# Tuning a nanobody against the archaeal protein CXT67_07915

The target is the archaeal UPF0235 protein CXT67_07915, possibly a single domain of it: MTAMTDINDVVTQSSSGDVSIAVELQPSSSTMGISGINEWRHRLQVKVTSPALKGAANQDLINLMSDFFGLPNSSVKLDSGAKDRRKRILLSDISLKLVIEKLEQYLANQYGSREGE

The starting binder was a 122-residue nanobody: QVQLQESGGGLVQAGGSLRLSCAASGTISSFKYMGWYRQAPGKERELVASIFNGTNTNYADSVKGRFTISRDNAKNTVYLQMNSLKPEDTAVYYCAVGIPVSRNSYILKIYWGQGTQVTVSS

Predicted structure:
Amino acid sequence: MTAMTDINDVVTQSSSGDVSIAVELQPSSSTMGISGINEWRHRLQVKVTSPALKGAANQDLINLMSDFFGLPNSSVKLDSGAKDRRKRILLSDISLKLVIEKLEQYLANQYGSREGE
Amino acid sequence: QVQLQESGGGLVQAGGSLRLSCAASGTISSFKYMGWYRQAPGKERELVASIFNGTNTNYADSVKGRFTISRDNAKNTVYLQMNSLKPEDTAVYYCAVGIPVSRNSYILKIYWGQGTQVTVSS
């Protein structure tokens, strides 16, 4: 059992039936990817290379999530937080169970590997 | 380590075209992210165009319909075709590539080229 926030605090099902993910986005980063979970705010931590200017960072987020979940871009939408680091994205055409499984498997690998000394 | 070399920059009249190339060399690995950024004097670096995993593109609004990013995975090379150039496109253009930090990681380390100057005269 990894020592991390329950993914159900980060990922929920929206009123439309789509899967909602709470995200904290860091633009203009020297890395790009899913870096962890902010346990205090219950948000998936994501870093992107593009600056926040004119929606470029938001599109990086969409492209990264689309690729991670194996979805077309049309199935990944920014629901809120266009000008805020705290974002919410909606995924269509994927089950809540599969989203949770993919994130748990990925994050367990990240935390378990990083804490080994 | 990864080394990037941009080419294809130069001076061009407004309305003209240029094709930028970015060749990656050194240790061969699977690039998951490739892109072009630009920086004009006194301005922050901005995204021009990028490809994530070969299919997911991101274009700045100011270049949509005029610029096309493409890549050749066999040569580890990314291209930027720039058409209908405007004086506002004048900048140093930088190539960027992203490589996973470890096997199965979804965290990419970003490597940058040294830049190539593009100057568009009116």
């Amino acid at each position: 059992m990894t020592a991390m926030t329950d993914i159900n605090d980060v990922v929920t099902q929206s009123s439309s039936g789509d899967v909602s993910i709470a995200v904290e986005l860091q633009p203009s980063s020297s890395t790009m990817g899913i870096s962890g979970i902010n346990e205090w705010r219950h948000r998936l931590q994501v870093k992107v290379t593009s600056p926040a200017l004119k929606g470029a960072a938001n599109q990086d987020l969409i492209n990264l999530m689309s690729d991670f979940f194996g979805l077309p871009n049309s199935s990944v939408k920014l629901d809120s937080g266009a000008k805020d680091r705290r974002k919410r994205i909606l995924l269509s055409d994927i089950s809540l169970k599969l989203v949770i499984e993919k994130l748990e498997q990925y994050l367990a690998n990240q935390y378990g590997s990083r804490e080994g000394e | 380590q990864v080394q990037l070399q941009e080419s294809g920059g130069g001076l061009v009249q407004a309305g003209g075209s240029l094709r930028l190339s970015c060749a990656a060399s050194g240790t061969i690995s699977s690039f998951k992210y490739m892109g072009w950024y630009r920086q004009a004097p006194g301005k922050e670096r901005e995204l021009v165009a990028s490809i994530f995993n070969g299919t997911n593109t991101n274009y700045a609004d100011s270049v949509k319909g005029r610029f096309t990013i493409s890549r050749d995975n066999a040569k580890n090379t990314v291209y930027l075709q720039m058409n209908s150039l405007k004086p506002e496109d004048t900048a140093v253009y930088y190539c960027a590539v992203g490589i996973p930090v470890s096997r199965n990681s979804y965290i990419l380390k970003i490597y940058w080229g040294q830049g190539t100057q593009v100057t568009v005269s009116s």

The nanobody's CDR3 ran alongside target residues Ser30 to Ser35, pairing backbone to backbone. CDR2 lay against the target helix bearing Asp60, Asn63, Leu64 and Asp67, while framework residues met the target's Thr49, Ser50 and Ala56.

All structures and outcomes here came from computational prediction, and none was measured. Residues are numbered sequentially along each chain, not by an antibody scheme. Each trial was compared with the working design, the best one up to that point.

## Trial 1: Y33W and S50F

The binder's Tyr33 rested against target Met32, and its Ser50 grazed target Asp60. Enlarging both caused a large decrease in predicted affinity. The variant had no reliable docked position, possibly because the bigger rings crowded the interface.

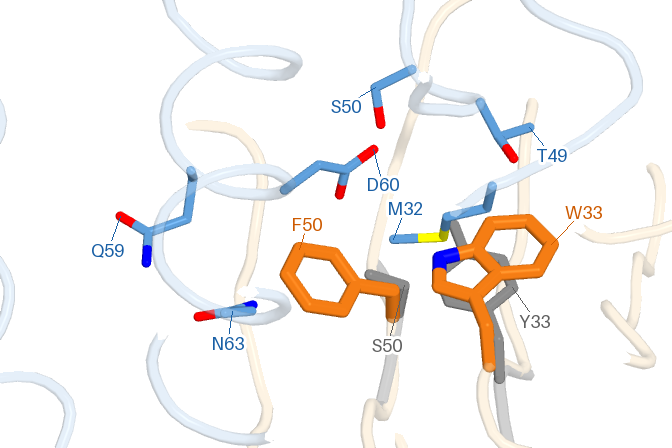
Y33W and S50F overlaid on the earlier pose near target Met32 and Asp60, with old side chains gray, new ones orange and target residues blue. Only one of the repeated predictions is pictured each time, with dashes for its possible hydrogen bonds; the description keeps to bonds found in a majority of the models.

## Trial 2: F31I, T57E, V101I and S102G

Of these binder residues, only Thr57 had a steady contact, a backbone hydrogen bond to target Asn63. The variant ranked far lower. That bond disappeared, and neighboring CDR2 residues lost contacts with target Ala56, Asn63 and Asp67. Glutamate may have been unwelcome near an acidic helix, though any of the swaps could have contributed.

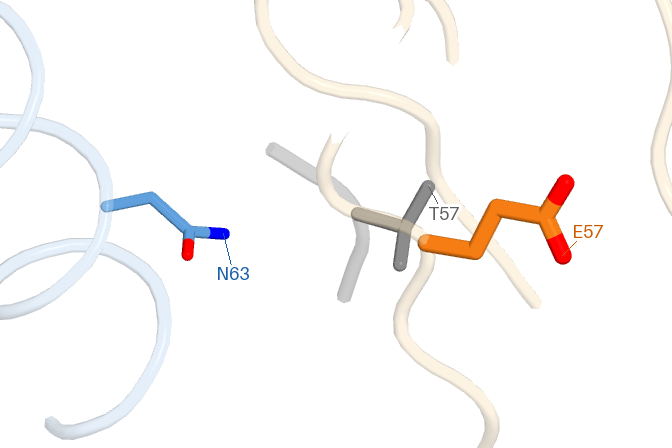
T57E beside target Asn63.

## Trial 3: S50V and I107V

Binder Ser50 lightly touched target Asp60, and Ile107 lay against target Thr31 and Ser35. Valine at both positions was predicted to impair binding severely. No dependable pose emerged, so contacts could not explain the loss.

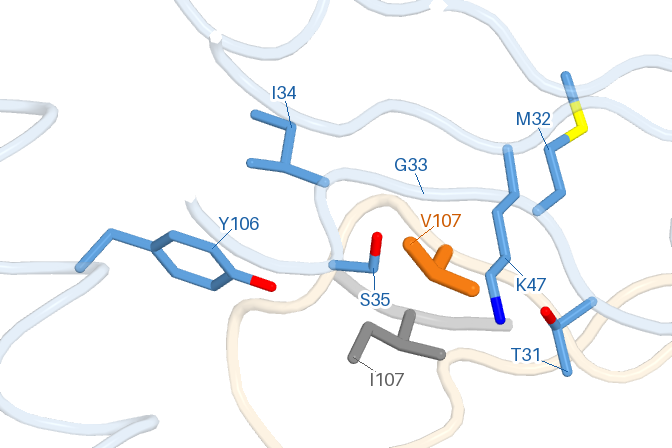
I107V overlaid on the earlier pose, near target Thr31 to Ser35.

## Trial 4: L108I and K109Q

In CDR3, Leu108 met target Met32 through both backbone pairing and side-chain packing, while Lys109 only brushed target Ser30. Predicted affinity increased, and this became the working design.

Ile108 kept leucine's contacts, Gln109 hydrogen-bonded to the backbone of target Ser30, and binder Ile110 reached Met32. Binder Tyr106 lost its packing against target Asp67. The neutral amide plausibly helped fasten CDR3 to the target strand, but neither swap was tested alone.

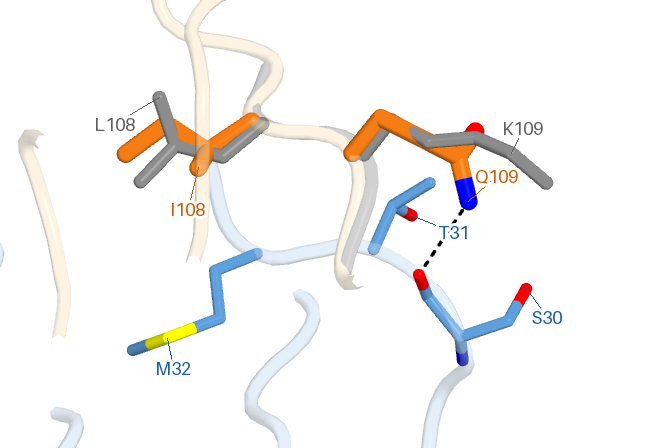
L108I and K109Q along target Ser30, Thr31 and Met32.

## Trial 5: K32H and Y106E

Binder Lys32 formed a salt bridge with target Asp67. Binder Tyr106 hydrogen-bonded to the same aspartate and nestled against the target's Phe68 and Tyr106. The pair ranked much lower.

His32 made no steady contact, and Glu106 retained only packing against the target's tyrosine. Removing a positive charge and adding a negative one probably suited the Asp67 region poorly, as did losing an aromatic ring.

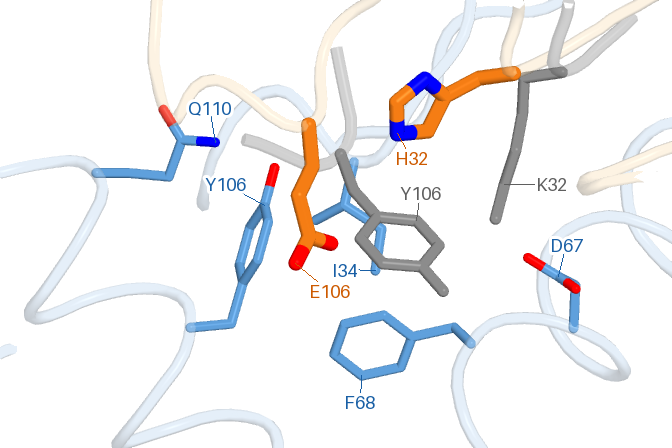
K32H and Y106E near target Asp67, Phe68 and Tyr106.

## Trial 6: F52L and T55R

Binder Phe52 contacted target Met32, Asn63, Leu64 and Asp67, whereas Thr55 had no steady partner. These swaps were predicted to improve binding and were carried forward.

Leu52 gave up Met32 but kept the helix contacts, and Arg55 just reached target Leu71. Binder Asn56 traded its hydrogen bond to Asn63 for bonds to target Ser66 and Asn73, and binder Tyr106 settled against Asp67 again. The gain may have come from CDR2 seating better on the helix.

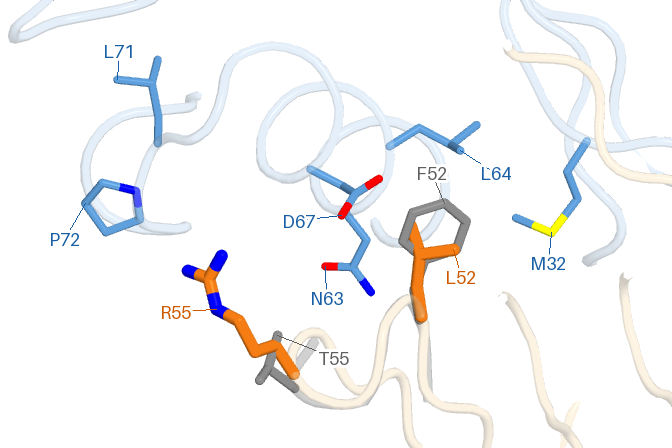
F52L and T55R near target Asn63, Leu64, Asp67 and Leu71.

## Trial 7: S105P and I107R

Binder Ser105 skimmed the target's Tyr106, and Ile107 contacted target Thr31 and Ser35. The variant ranked about level, so the working design stayed.

Pro105 had no steady contact, and Arg107 came near the like-charged target Arg114. Binder Asn104 gained a hydrogen bond and packing with the target's Tyr106, while binder Tyr106 lost hold of target Ile34 and Leu64. Gains and losses apparently canceled.

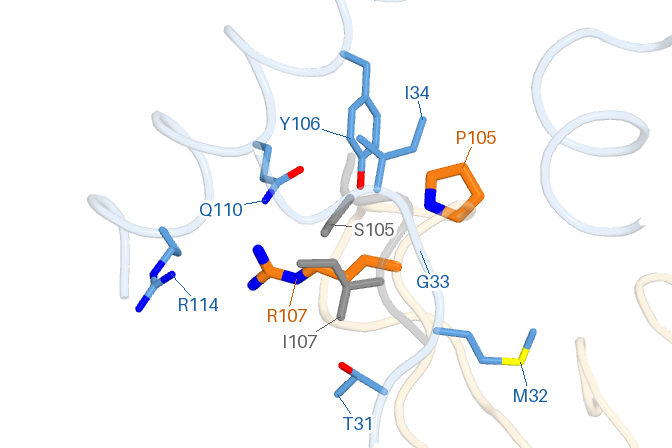
S105P and I107R near target Ile34, Tyr106 and Arg114.

## Trial 8: T57Y and I110V

Binder Thr57 bonded through its backbone to target Asn63. Ile110 paired with the backbone of target Ser30 and also touched Thr31, Met32 and Thr49. Predicted affinity was essentially unchanged, and the swaps were not kept.

Both backbone interactions survived, although the shorter Val110 no longer reached Thr31 or Thr49. Those backbone bonds may have mattered more than the exact side chains.

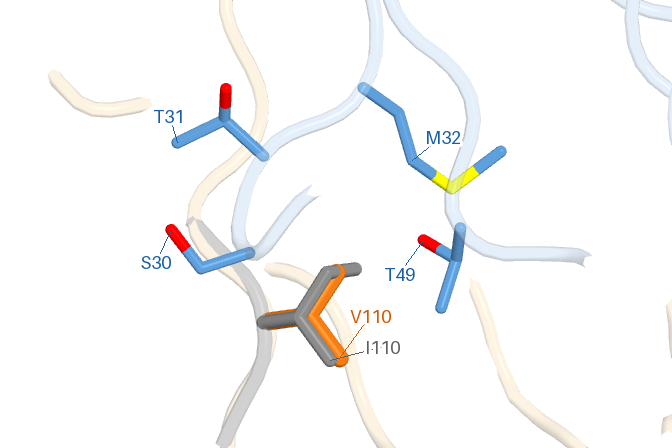
I110V beside target Ser30, Thr31, Met32 and Thr49.

## Trial 9: L52A and N56G

Binder Leu52 covered target Asn63, Leu64 and Asp67, while Asn56 touched Asn63 and bonded to Ser66 and Asn73. Predicted affinity decreased sharply when both were trimmed. The binder could not be placed with confidence, probably because too little of CDR2 remained to grip the helix.

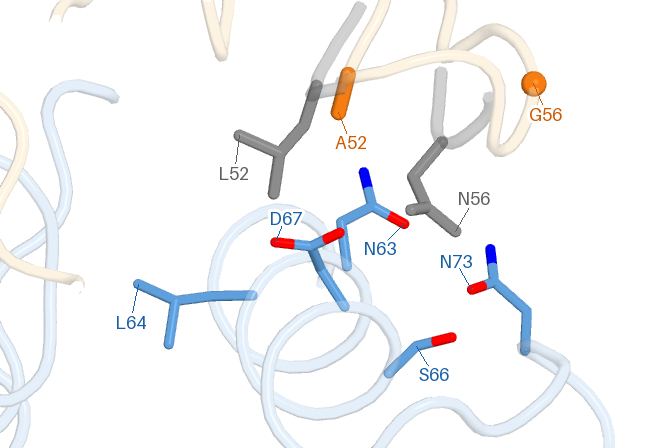
L52A and N56G near target Asn63, Leu64, Ser66, Asp67 and Asn73.

## Trial 10: Y33R and N56A

Binder Tyr33 leaned on target Met32, and Asn56 linked target Ser66 and Asn73. This combination ranked far below the working design and gave no trustworthy pose. Arginine may have been a poor partner for methionine, and alanine cannot form side-chain hydrogen bonds.

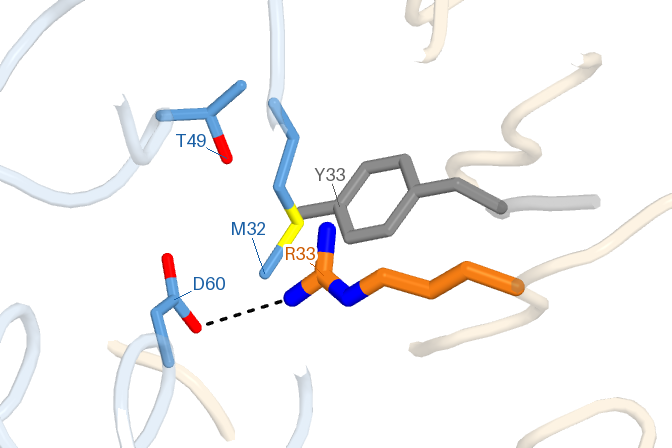
Y33R near target Met32, Thr49 and Asp60.

## Trial 11: N58R and I108M

Binder Asn58 hydrogen-bonded to target Asp60 and the Ala56 backbone, and touched Gln59. Ile108 sat against target Met32. The swaps were predicted to impair binding.

Met108 preserved the Met32 contacts. Arg58 engaged Gln59 and Asn63 but lost the bonds to Ala56 and Asp60, and binder Leu47 left Ala56. A short amide seemed to fit here better than a long cation, despite the nearby aspartate.

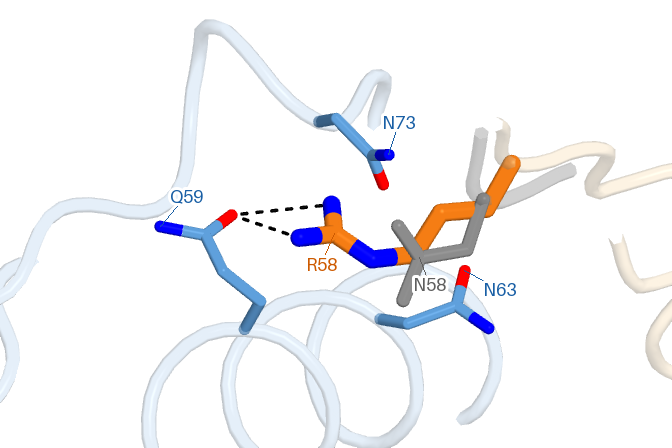
N58R near target Gln59 and Asn63, with the old binder overlaid on the new pose.

## Trial 12: K32R, R55P, T57S and I108G

Binder Lys32 paired with target Asp67, Arg55 grazed Leu71, Thr57 bonded to Asn63, and Ile108 lay on Met32. Together the swaps brought a steep decrease in predicted affinity. The pose was unresolved. Glycine's missing side chain and proline's rigid backbone were both plausible causes.

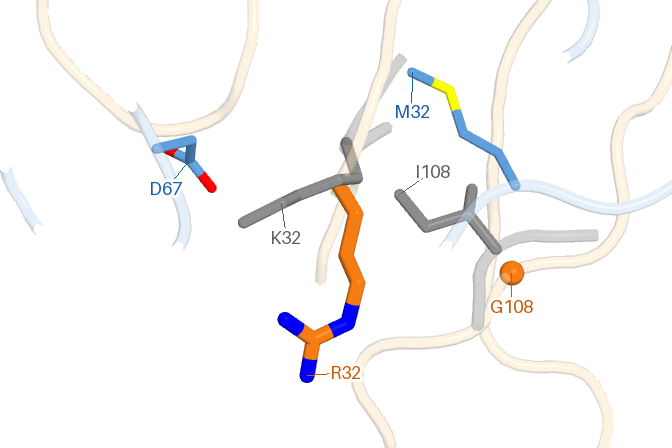
K32R and I108G near target Asp67 and Met32.

## Trial 13: Y33L and S50G

Binder Tyr33 contacted target Met32, with binder Ser50 at the edge of target Asp60. The smaller pair ranked far lower and had no reliable pose. Since enlarging both had also fared badly, this region may have required a close fit in shape.

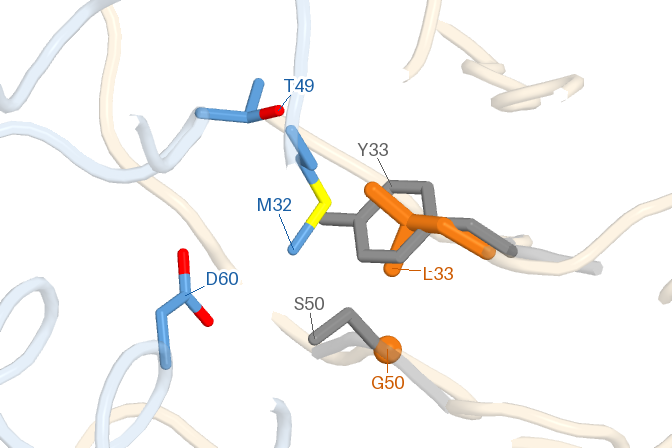
Y33L and S50G overlaid on the earlier pose, near target Met32, Thr49 and Asp60.

## Trial 14: S50M and I108T

Binder Ser50 had only its marginal contact with target Asp60, while Ile108 pressed against target Met32. The swaps were predicted to impair binding heavily, and the docking was uncertain. Threonine offered Met32 less nonpolar surface, but every variant replacing Ser50 had ranked far lower, so either swap could have been responsible.

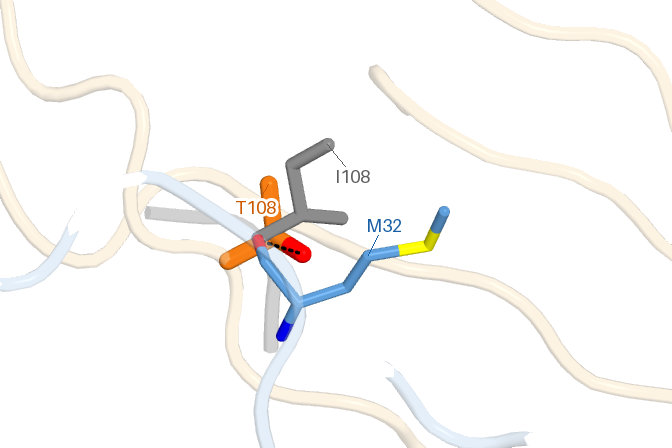
I108T beside target Met32.

## Trial 15: R55I and Q109W

Binder Arg55 brushed target Leu71, and Gln109 bonded to the backbone of target Ser30. With hydrophobic residues at both sites, predicted affinity decreased greatly. No convincing pose formed. Losing the glutamine's hydrogen bond was one possible reason.

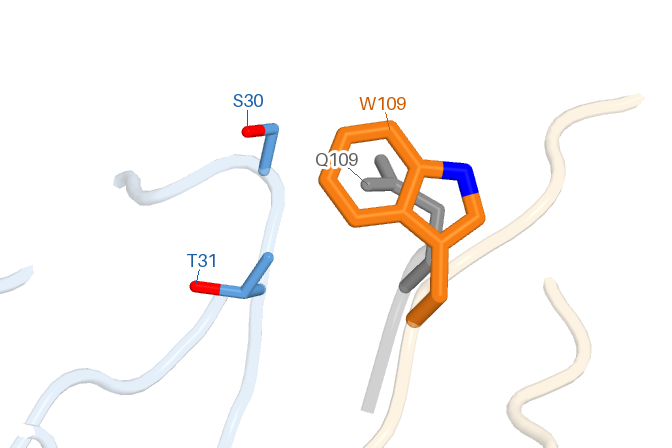
Q109W near target Ser30 and Thr31.

## Trial 16: N56R and S105P

Binder Asn56 contacted target Asn63, Ser66 and Asn73, and Ser105 lightly met the target's Tyr106. The ranking hardly moved, and the working design was retained.

Arg56 added a salt bridge to target Asp67 and a hydrogen bond to the Leu71 backbone. However, binder Tyr106 again lost target Ile34 and Leu64, as in the earlier Pro105 variant, which may have offset those gains.

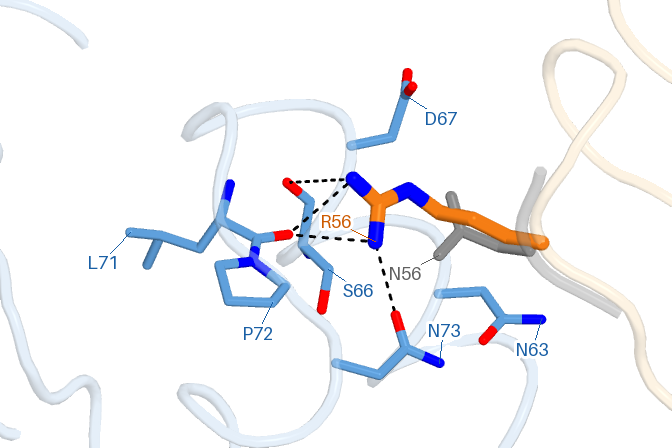
N56R among target Asn63, Ser66, Asp67, Leu71 and Asn73.

## Trial 17: N56Y, S105P, I107R and I108L

Binder Asn56 bonded to target Ser66 and Asn73, and Ser105 skimmed the target's Tyr106. Ile107 touched target Thr31 and Ser35, and Ile108 met Met32. This variant ranked higher and became the working design.

Tyr56 spread across target Asn63, Ser66 and Asp67, hydrogen-bonding to Asn63 and the backbones of Ser66 and Leu71. Arg107 lay along target Gly33 to Ser35, and the restored Leu108 held Met32. Pro105 made no steady contact, but binder Asn104 engaged the target's Tyr106. Binder Tyr106 lost some packing and its Asp67 bond, yet kept its backbone pairing with Ile34.

S105P and I107R had been neutral together, so Tyr56 was a likely contributor, although its effect was not separated from that of Leu108.

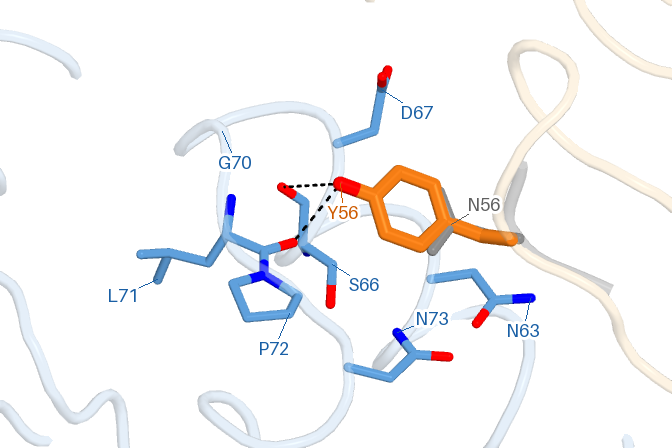
N56Y near target Asn63, Ser66, Asp67 and Leu71.

## The final design

The best design overall came from trial 17: QVQLQESGGGLVQAGGSLRLSCAASGTISSFKYMGWYRQAPGKERELVASILNGRYTNYADSVKGRFTISRDNAKNTVYLQMNSLKPEDTAVYYCAVGIPVSRNPYRLQIYWGQGTQVTVSS

It differed from the start by F52L, T55R, N56Y, S105P, I107R and K109Q. It ranked far higher than the starting nanobody, with a confidently predicted interface.

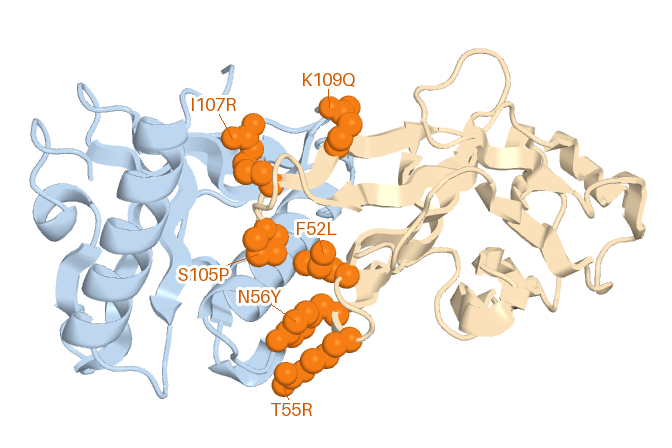
The final complex, with the target pale blue, the binder pale orange and side chains that differ from the start as orange spheres.

## What this target wants from a binder

Along the target's Ser30 to Ser35 stretch, the predictions favored backbone pairing through binder positions 106, 108 and 110. The best designs had leucine or isoleucine at 108 against target Met32, and glutamine at 109 to bond with Ser30.

On the helix, they favored binder Lys32 opposite target Asp67, leucine at 52, a tyrosine at 56 offering both packing and hydrogen bonding, and the compact Asn58 beside target Asp60. Binder Tyr106 supplied an aromatic partner for target Phe68 and Tyr106.

The predictions argued against adding acidic residues near this helix, trimming positions 52 and 56 together, or placing glycine or threonine at 108. Every variant replacing binder Tyr33 or Ser50 also ranked far lower. Because swaps always came in combination, these preferences remain inferences from patterns across the trials.